The target is a bacterial MaoC-like domain-containing protein.

Target sequence: MSRGISDRVVGDALSGFERLVTQDRVNAYAEASGDHNPIHLDEAYASTSQFGTRIAHGMLSLALVAEMLAIEFPNTWHSGGKLKVRFTAPIFPGETVTTYGEITSIDVIGDETGGVRTATCTVGCKKPDGTDAVTGRATVPLE

Starting nanobody, numbered sequentially along the chain: DVQLQASGGGSVQAGGSLRLSCVASQNISGMNQVGWYRQVPGSQRERVALILFGHLFYAGSVEGRFTISRDNAKNSIYLQMNNLKPEDSAVYYCRARGDDIYWGQGTQVTVSS

Structure prediction before any mutation:
């Protein structure tokens, strides 16, 4: 049985999701963002790089984590959420990645007129081999 | 409505092992997130182990000693706990999540020194 938003507890795992990161998705991100760095788009160029092939934009992996947070906290993420990440490994096109998160604290944060219950979450995105492509911390109001 | 029933707790000396089981009243094979949590009186509940789309997550304090698994044919979630320490004493709860979140009742684990 689902519990309401007031039922959030420390230790709650966020829903998470899988996403296949295709080169088509990377190309679409490049067009939308304007980031046309050849490391993401040009196989001949990328083959000489330390990565040996094309990689997805780091910001694409941040966008996946933000999407998870928006799904989990649909009423408050866009208006009051904050996210800080560290990019820890490249995502190669063709990999299916998994977003994850956990509520690590819930605190009342606010001014003299009242406080708002706010969740702090550790979040990230796993590559198929279990290594993190991105890790981070988010805060989100619960009300 | 899915009901989860946890069992397998008990008293054991430090260094011992226990295997917790959690049986669901309905098919949970489509729930991509299952886990075990524990709580000591006066403390917040903490995540011990989680399966998320086949990825395994463990609390640092139990990594290498505990193993989470599931058997979808039996609608069951397991926690094998080896080399138990007094610090592992707690009420253990299983959890499954799909569109909704379901919690089991607790099973007490007590580890004496």
């Amino acid at each position: 049985m689902s519990r309401g938003i007031s039922d959030r507890v420390v230790g709650d795992a966020l829903s998470g999701f899988e996403r296949l990161v295709t080169q088509d998705r990377v190309n679409a991100y490049a067009e939308a963002s304007g980031d046309h760095n050849p490391i993401h788009l040009d196989e001949a160029y990328a083959s000489t790089s330390q990565f040996g092939t094309r990689i997805a934009h780091g910001m694409l992996s941040l966008a996946l984590v933000a999407e998870m947070l928006a799904i989990e906290f649909p009423n408050t993420w866009h208006s009051g959420g904050k996210l800080k990440v560290r990019f820890t490994a490249p995502i190669f096109p063709g990999e299916t990645v998994t977003t994850y998160g956990e509520i690590t604290s819930i605190d009342v944060i606010g001014d003299e007129t009242g406080g708002v219950r706010t969740a702090t979450c550790t979040v990230g995105c796993k590559k198929p081999d279990g290594t993190d492509a991105v890790t981070g911390r988010a805060t989100v109001p619960l009300e | 409505d899915v009901q989860l029933q946890a069992s397998g707790g008990g008293s054991v000396q430090a260094g011992g092992s226990l295997r917790l089981s959690c049986v669901a009243s309905q098919n949970i094979s489509g729930m991509n997130q299952v886990g075990w949590y524990r709580q000591v009186p006066g403390s917040q509940r903490e995540r011990v182990a989680l399966i998320l789309f086949g990825h395994l997550f463990y609390a640092g304090s139990v990594e290498g000693r505990f193993t989470i698994s599931r058997d979808n044919a039996k609608n069951s979630i397991y926690l094998q706990m080896n080399n138990l320490k007094p610090e592992d004493s707690a009420v253990y709860y299983c959890r499954a999540r799909g569109d909704d979140i379901y919690w089991g009742q607790g099973t007490q684990v007590t580890v004496s020194s």

All structures and effects on binding described here are computed predictions, and none has been measured.

## Step 1: Position 95

In the binder's CDR3, Arg95 forms a salt bridge with target Asp12 and a hydrogen bond to the backbone of target Ala13. What does p.Arg95Tyr do?

The replacement scores below the starting design, which remains the current lead. The variant cannot be placed reliably on the target. A neutral ring cannot keep the salt bridge, which may leave Asp12 without a partner.

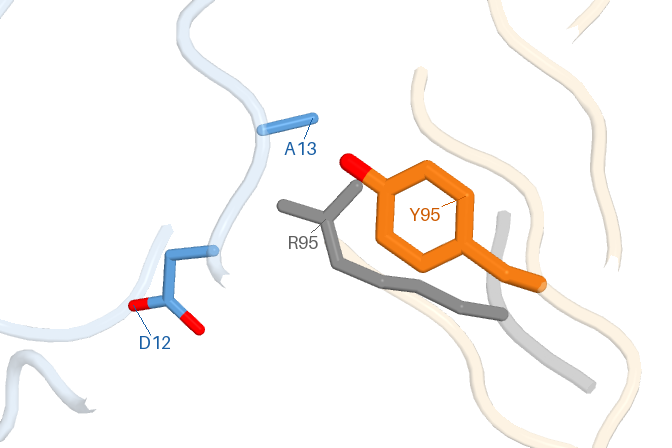
p.Arg95Tyr beside target Asp12 and Ala13, with the old side chain in gray, the new one in orange and target residues in blue. Throughout, dashed lines are the polar contacts of just the one model drawn; a bond that most other predictions lack is treated as absent in the text.

## Step 2: Position 55

Binder His55, in CDR2, hydrogen-bonds to target Thr98 and rests against both it and Lys126. How does p.His55Phe fare?

It is predicted to be severely damaging, and no dependable binding arrangement emerges. Phenylalanine retains a ring but lacks histidine's nitrogens, so losing the hydrogen bond is a plausible cause.

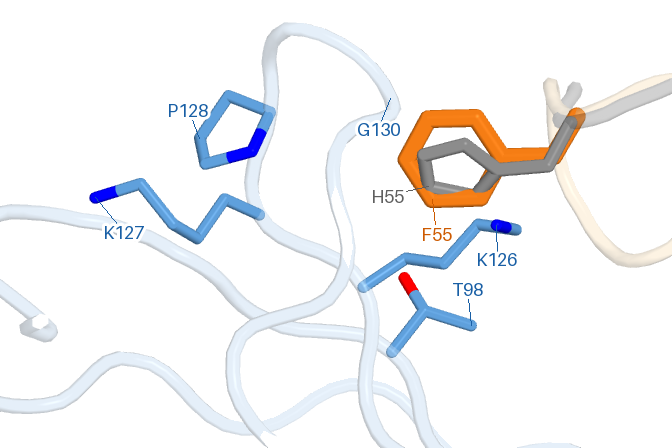
p.His55Phe with target Thr98, Lys126 and Pro128.

## Step 3: Positions 54 and 102

Neither Gly54 in the binder's CDR2 nor Tyr102 in its CDR3 touches the target consistently. What follows from p.Gly54Lys with p.Tyr102Arg?

The pair is predicted to be strongly advantageous, and both replacements enter the current lead. Lys54 lies against target Pro128, Arg102 makes no lasting contact, and binder Gln33 loses its hydrogen bond to the target's Ser15 backbone. Lysine's long hydrocarbon stem may suit the proline ring, although neither replacement can be credited alone.

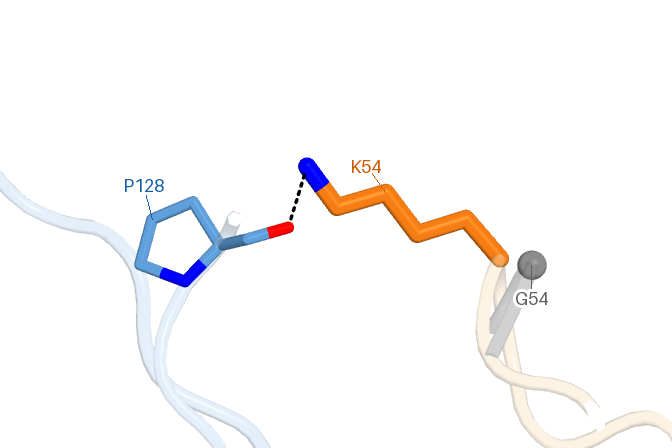
p.Gly54Lys next to target Pro128.

## Step 4: Positions 57 and 100

Binder Phe57, in CDR2, sits against target Tyr100 and Lys126, while Asp100 in CDR3 has no regular partner. What is the effect of p.Phe57Trp plus p.Asp100His?

This variant scores far below the current lead, and its placement is uncertain. Tryptophan may be too bulky here, but the loss of the CDR3 aspartate could also matter.

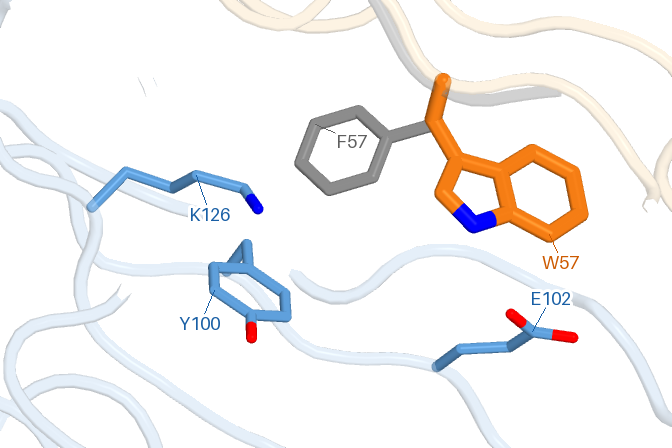
p.Phe57Trp overlaid on the earlier design's pose, with target Tyr100, Glu102 and Lys126.

## Step 5: Positions 53 and 100

The binder's CDR2 residue Phe53 touches target Phe17, Glu18 and Thr98, whereas its Asp100 makes no persistent contact. How do p.Phe53Ile and p.Asp100Gly perform together?

They are predicted to be damaging. Ile53 keeps Phe17 and Glu18 but misses Thr98, and binder His55 loses its hydrogen bond to that threonine. Gly100 grazes target Met1 and Ser2, and binder Arg47 gains contact with target Gly11. The losses around Thr98 may outweigh these additions.

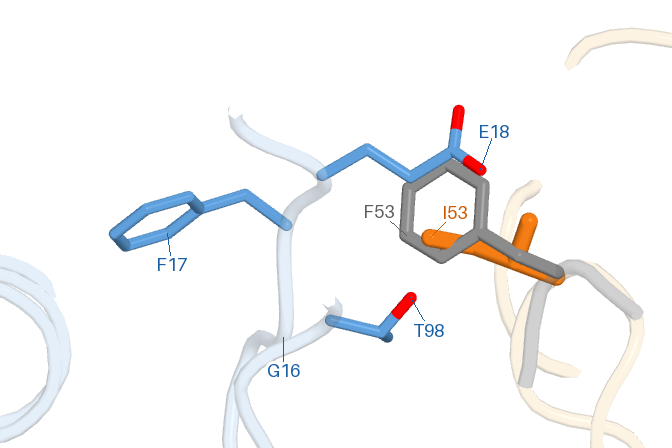
p.Phe53Ile among target Gly16, Phe17, Glu18 and Thr98.

## Step 6: Position 57

The ring of binder Phe57 meets target Tyr100 and Lys126. What happens with a branched side chain, as in p.Phe57Ile?

The design scores below the current lead. Ile57 reaches only Lys126, and the binder shifts. Its Tyr37 trades a hydrogen bond to target Ala13 for one to target Glu102, and its Phe53 picks up target Gly16. Binder Arg47 and Leu50 no longer nestle against Glu102 and Ala13, respectively. The aromatic contact with Tyr100 probably helps set the binder's orientation.

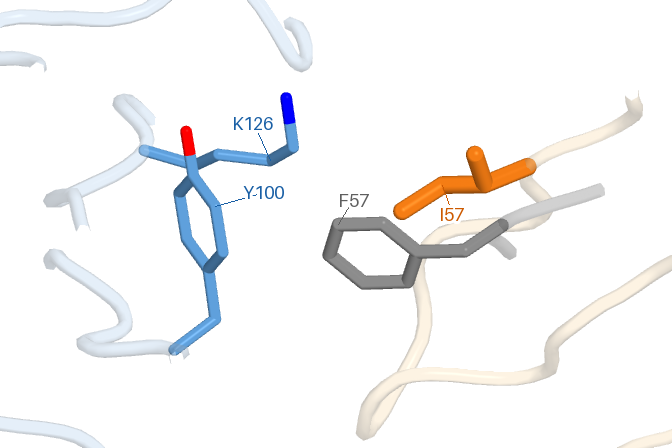
p.Phe57Ile facing target Tyr100 and Lys126.

## Step 7: Position 95

Binder Arg95 still pairs with target Asp12 and bonds to the Ala13 backbone. With Lys54 and Arg102 now in the binder, what does p.Arg95Tyr do?

Here it is predicted to be advantageous, and it joins the current lead. Tyr95 only brushes Ala13, but the binder's framework Arg45 takes over the salt bridge to Asp12, and its Leu52 gains contact with target Gly16. That handover may make Arg95 dispensable. The same replacement is damaging in the step 1 prediction, so background matters, though the contacts do not explain why.

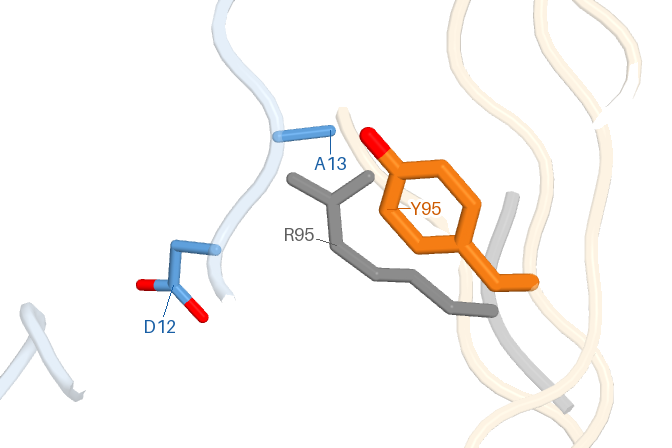
p.Arg95Tyr near target Asp12 and Ala13.

## Step 8: Positions 52 and 95

Binder Leu52, in CDR2, fits against target Gly16, Thr98 and Tyr100, and binder Tyr95 skims target Ala13. What comes of p.Leu52Phe with p.Tyr95Lys?

The result falls far below the current lead, with no trustworthy model of the complex. A rigid ring may crowd the space that leucine fills, but the lysine's share is unknown.

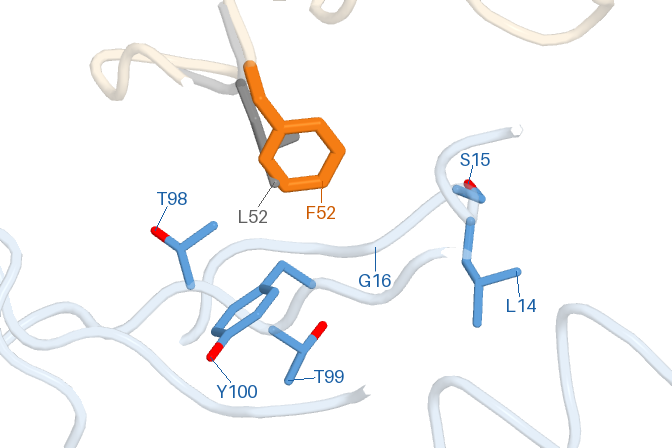
p.Leu52Phe with target Gly16, Thr98 and Tyr100.

## Step 9: Positions 54 and 97

Binder Lys54 touches target Pro128 and now also hydrogen-bonds to its backbone. In CDR3, Arg97 forms a salt bridge with target Glu72, bonds to the Ala13 backbone and leans on Ser15. How does the design respond to p.Lys54Val and p.Arg97Tyr?

The combination is predicted to be highly damaging, and the new contacts cannot be assigned. Valine's side chain cannot donate a hydrogen bond and tyrosine offers Glu72 no positive charge, so either could be responsible.

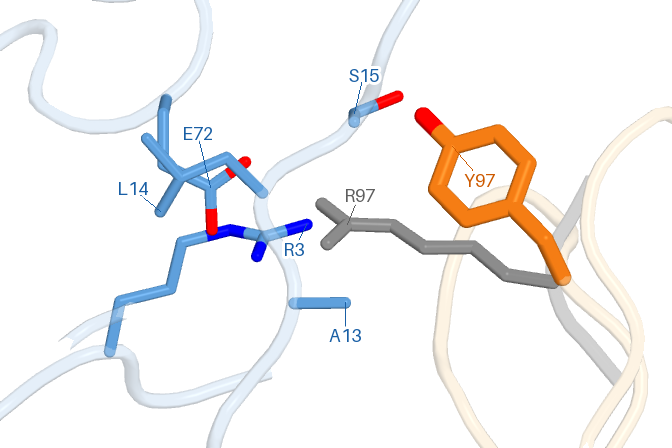
p.Arg97Tyr superimposed on the earlier design's pose, with target Ala13, Ser15 and Glu72.

## Step 10: Positions 54 and 55

Binder Lys54 engages target Pro128, and neighbouring His55 bonds to target Thr98 while touching Lys126. Where do p.Lys54Ser and p.His55Leu leave the design?

It scores far below the current lead. Ser54 has no stable contact, while Leu55 still meets Thr98 and Lys126 but without the hydrogen bond. Lost reach at position 54 and lost polarity at position 55 may both contribute.

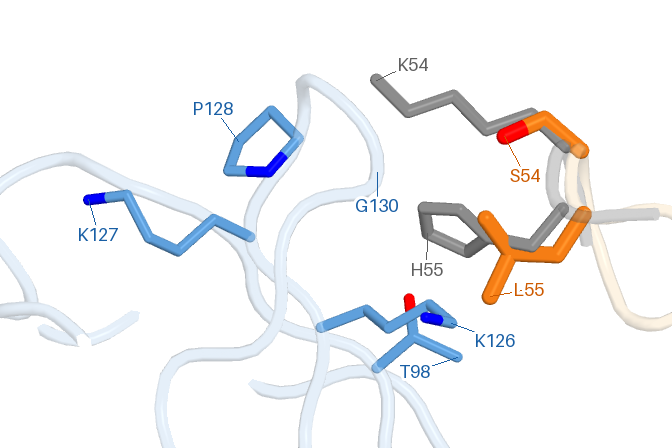
p.Lys54Ser and p.His55Leu beside target Thr98, Lys126 and Pro128.

## Step 11: Positions 52 and 99

Binder Leu52 lies among target Gly16, Thr98 and Tyr100, and Asp99 in CDR3 has no consistent contact. What about p.Leu52Lys with p.Asp99Asn?

Together they are predicted to be very damaging, and the binder finds no convincing position. Burying a charge in leucine's place is a likely cost, although an effect of Asn99 cannot be excluded.

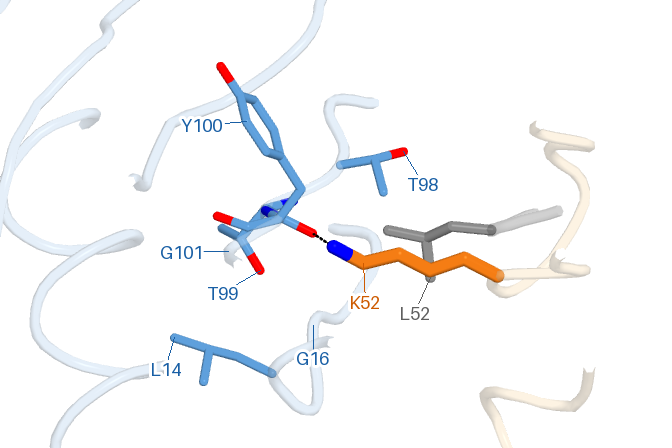
p.Leu52Lys among target Leu14, Gly16, Thr98 and Tyr100.

## Step 12: Positions 55 and 97

Binder His55 contacts target Thr98 and Lys126, and binder Arg97 contacts target Ala13, Ser15 and Glu72. What results from the polar replacements p.His55Asn and p.Arg97His?

The variant scores far below the current lead and yields no reliable geometry. Both new side chains can hydrogen-bond, but they may be too short, and histidine is mostly uncharged.

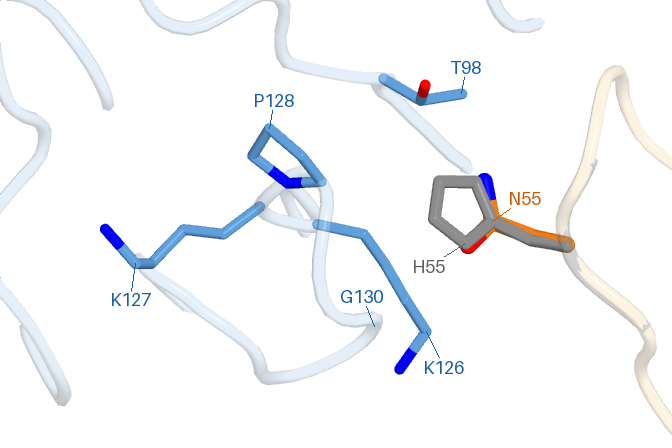
p.His55Asn near target Thr98, Lys126 and Pro128.

## Step 13: Positions 33 and 57

Binder Gln33, in CDR1, hydrogen-bonds to the backbone of target Leu14, and binder Phe57 adjoins target Tyr100 and Lys126. How do p.Gln33Arg and p.Phe57Ile fare?

The prediction is that they are severely damaging, with the binding mode unresolved. Ile57 alone costs less in step 6, which suggests that the longer, charged Arg33 adds a penalty, though the background has changed since then.

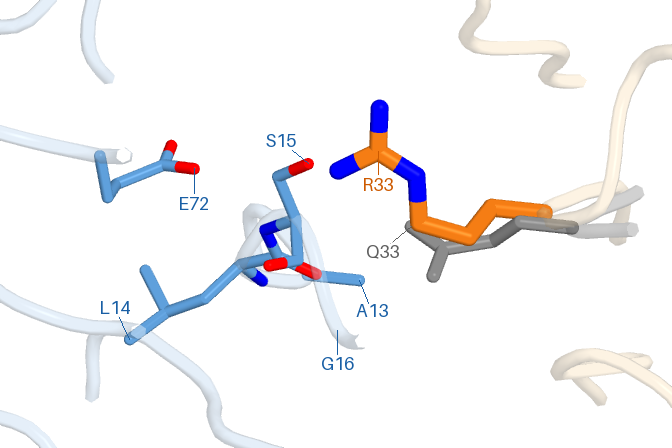
p.Gln33Arg with target Leu14, Ser15 and Glu72.

## Step 14: Position 55

Binder His55 bonds to target Thr98 and lies alongside target Lys126. What does an acidic side chain do here, in p.His55Asp?

It scores far below the current lead, and no credible complex is modelled. Although aspartate could in principle pair with lysine, it probably cannot reproduce histidine's combination of ring surface and well-placed hydrogen bond.

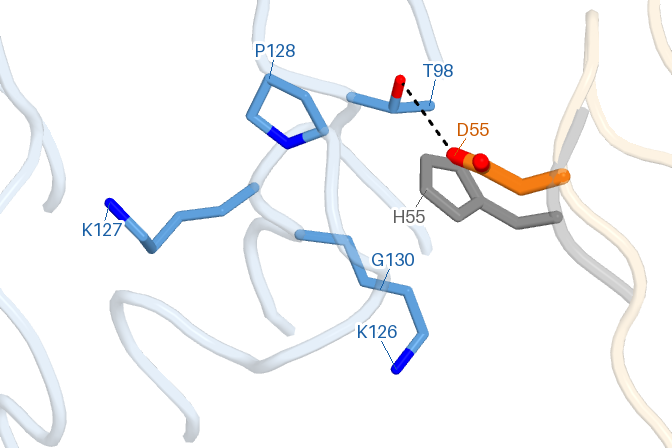
p.His55Asp beside target Thr98, Lys126 and Lys127.

## Step 15: Positions 33 and 53

Binder Gln33 bonds to the target's Leu14 backbone, while binder Phe53 covers target Phe17, Glu18 and Thr98. What is the outcome of p.Gln33Tyr with p.Phe53Ile?

The pair is predicted to be strongly damaging, and its contacts remain uncertain. Isoleucine may miss Thr98, as in step 5, and tyrosine may fit poorly against the target backbone.

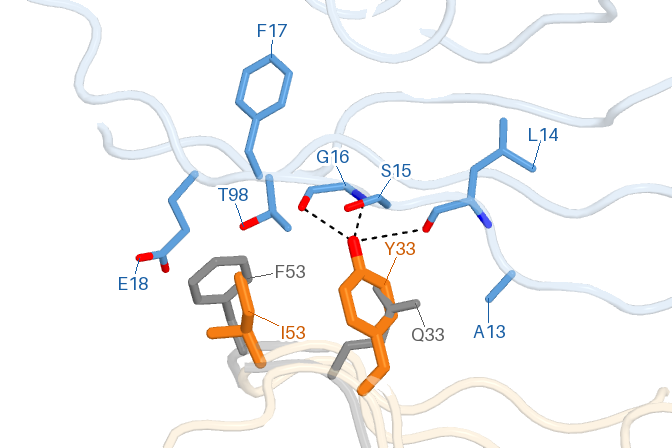
p.Gln33Tyr and p.Phe53Ile with target Leu14, Phe17, Glu18 and Thr98.

## Step 16: Position 53

Binder Phe53 spans target Phe17, Glu18 and Thr98. How does p.Phe53Leu compare?

It scores below the current lead. Leu53 retains only Glu18, binder Lys54 loses its hydrogen bond to target Pro128, and binder Arg97 comes near the like-charged target Arg8. Leucine appears too small to cover this patch.

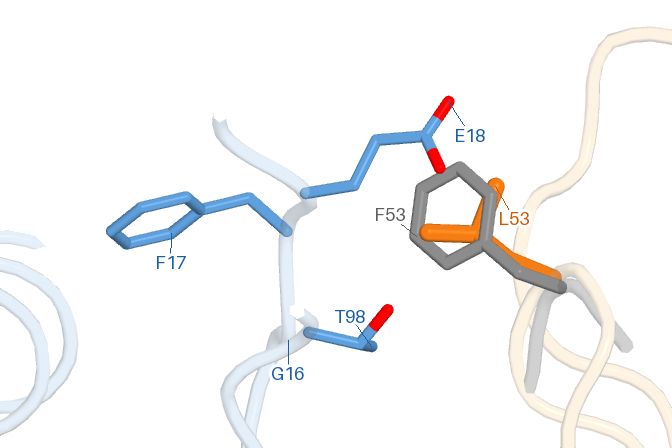
p.Phe53Leu facing target Phe17, Glu18 and Thr98.

## What the target asks of a binder

The best design is the one from step 7, carrying p.Gly54Lys, p.Arg95Tyr and p.Tyr102Arg. It scores far above the start, and its interface is predicted with moderate confidence.

Final sequence: DVQLQASGGGSVQAGGSLRLSCVASQNISGMNQVGWYRQVPGSQRERVALILFKHLFYAGSVEGRFTISRDNAKNSIYLQMNNLKPEDSAVYYCYARGDDIRWGQGTQVTVSS

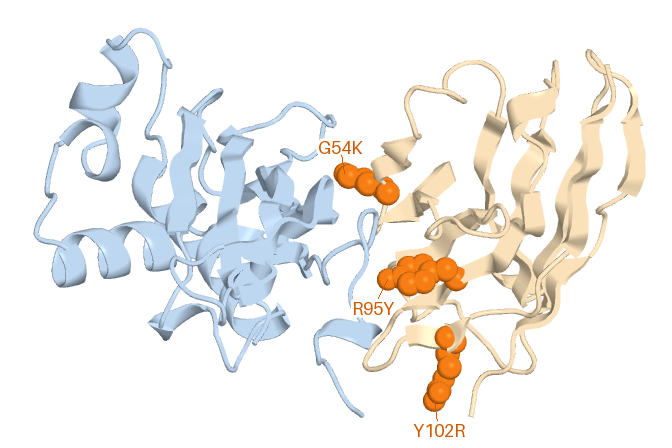
The whole final complex, with the target in pale blue, the binder in pale orange and side chains that differ from the start as orange spheres.

The predictions favor a CDR2 closely fitted to the target's strands and adjoining loops. The clearest preferences are for binder Phe53 across target Phe17, Glu18 and Thr98, binder His55 bonded to Thr98, and binder Phe57 against target Tyr100 and Lys126. Leucine at binder position 52 and a lysine at 54 that reaches target Pro128 also appear favored, though only paired replacements support this.

Elsewhere, binder Gln33, Tyr37, Gln44 and Arg97 hydrogen-bond to the backbone of the target loop from Val10 to Leu14. Binder Arg45, Arg47 and Arg97 pair with target Asp12, Glu102 and Glu72, respectively, although the framework positions are untested. Tyrosine at binder position 95 is favored only in the background containing Lys54 and Arg102.

The predictions argue against smaller aliphatic residues at binder positions 53 and 57, and against replacing His55. With less certainty, they also discourage extra bulk at 33, 52 or 57, a charge at 52, and giving up the long, positive side chains at 54 and 97.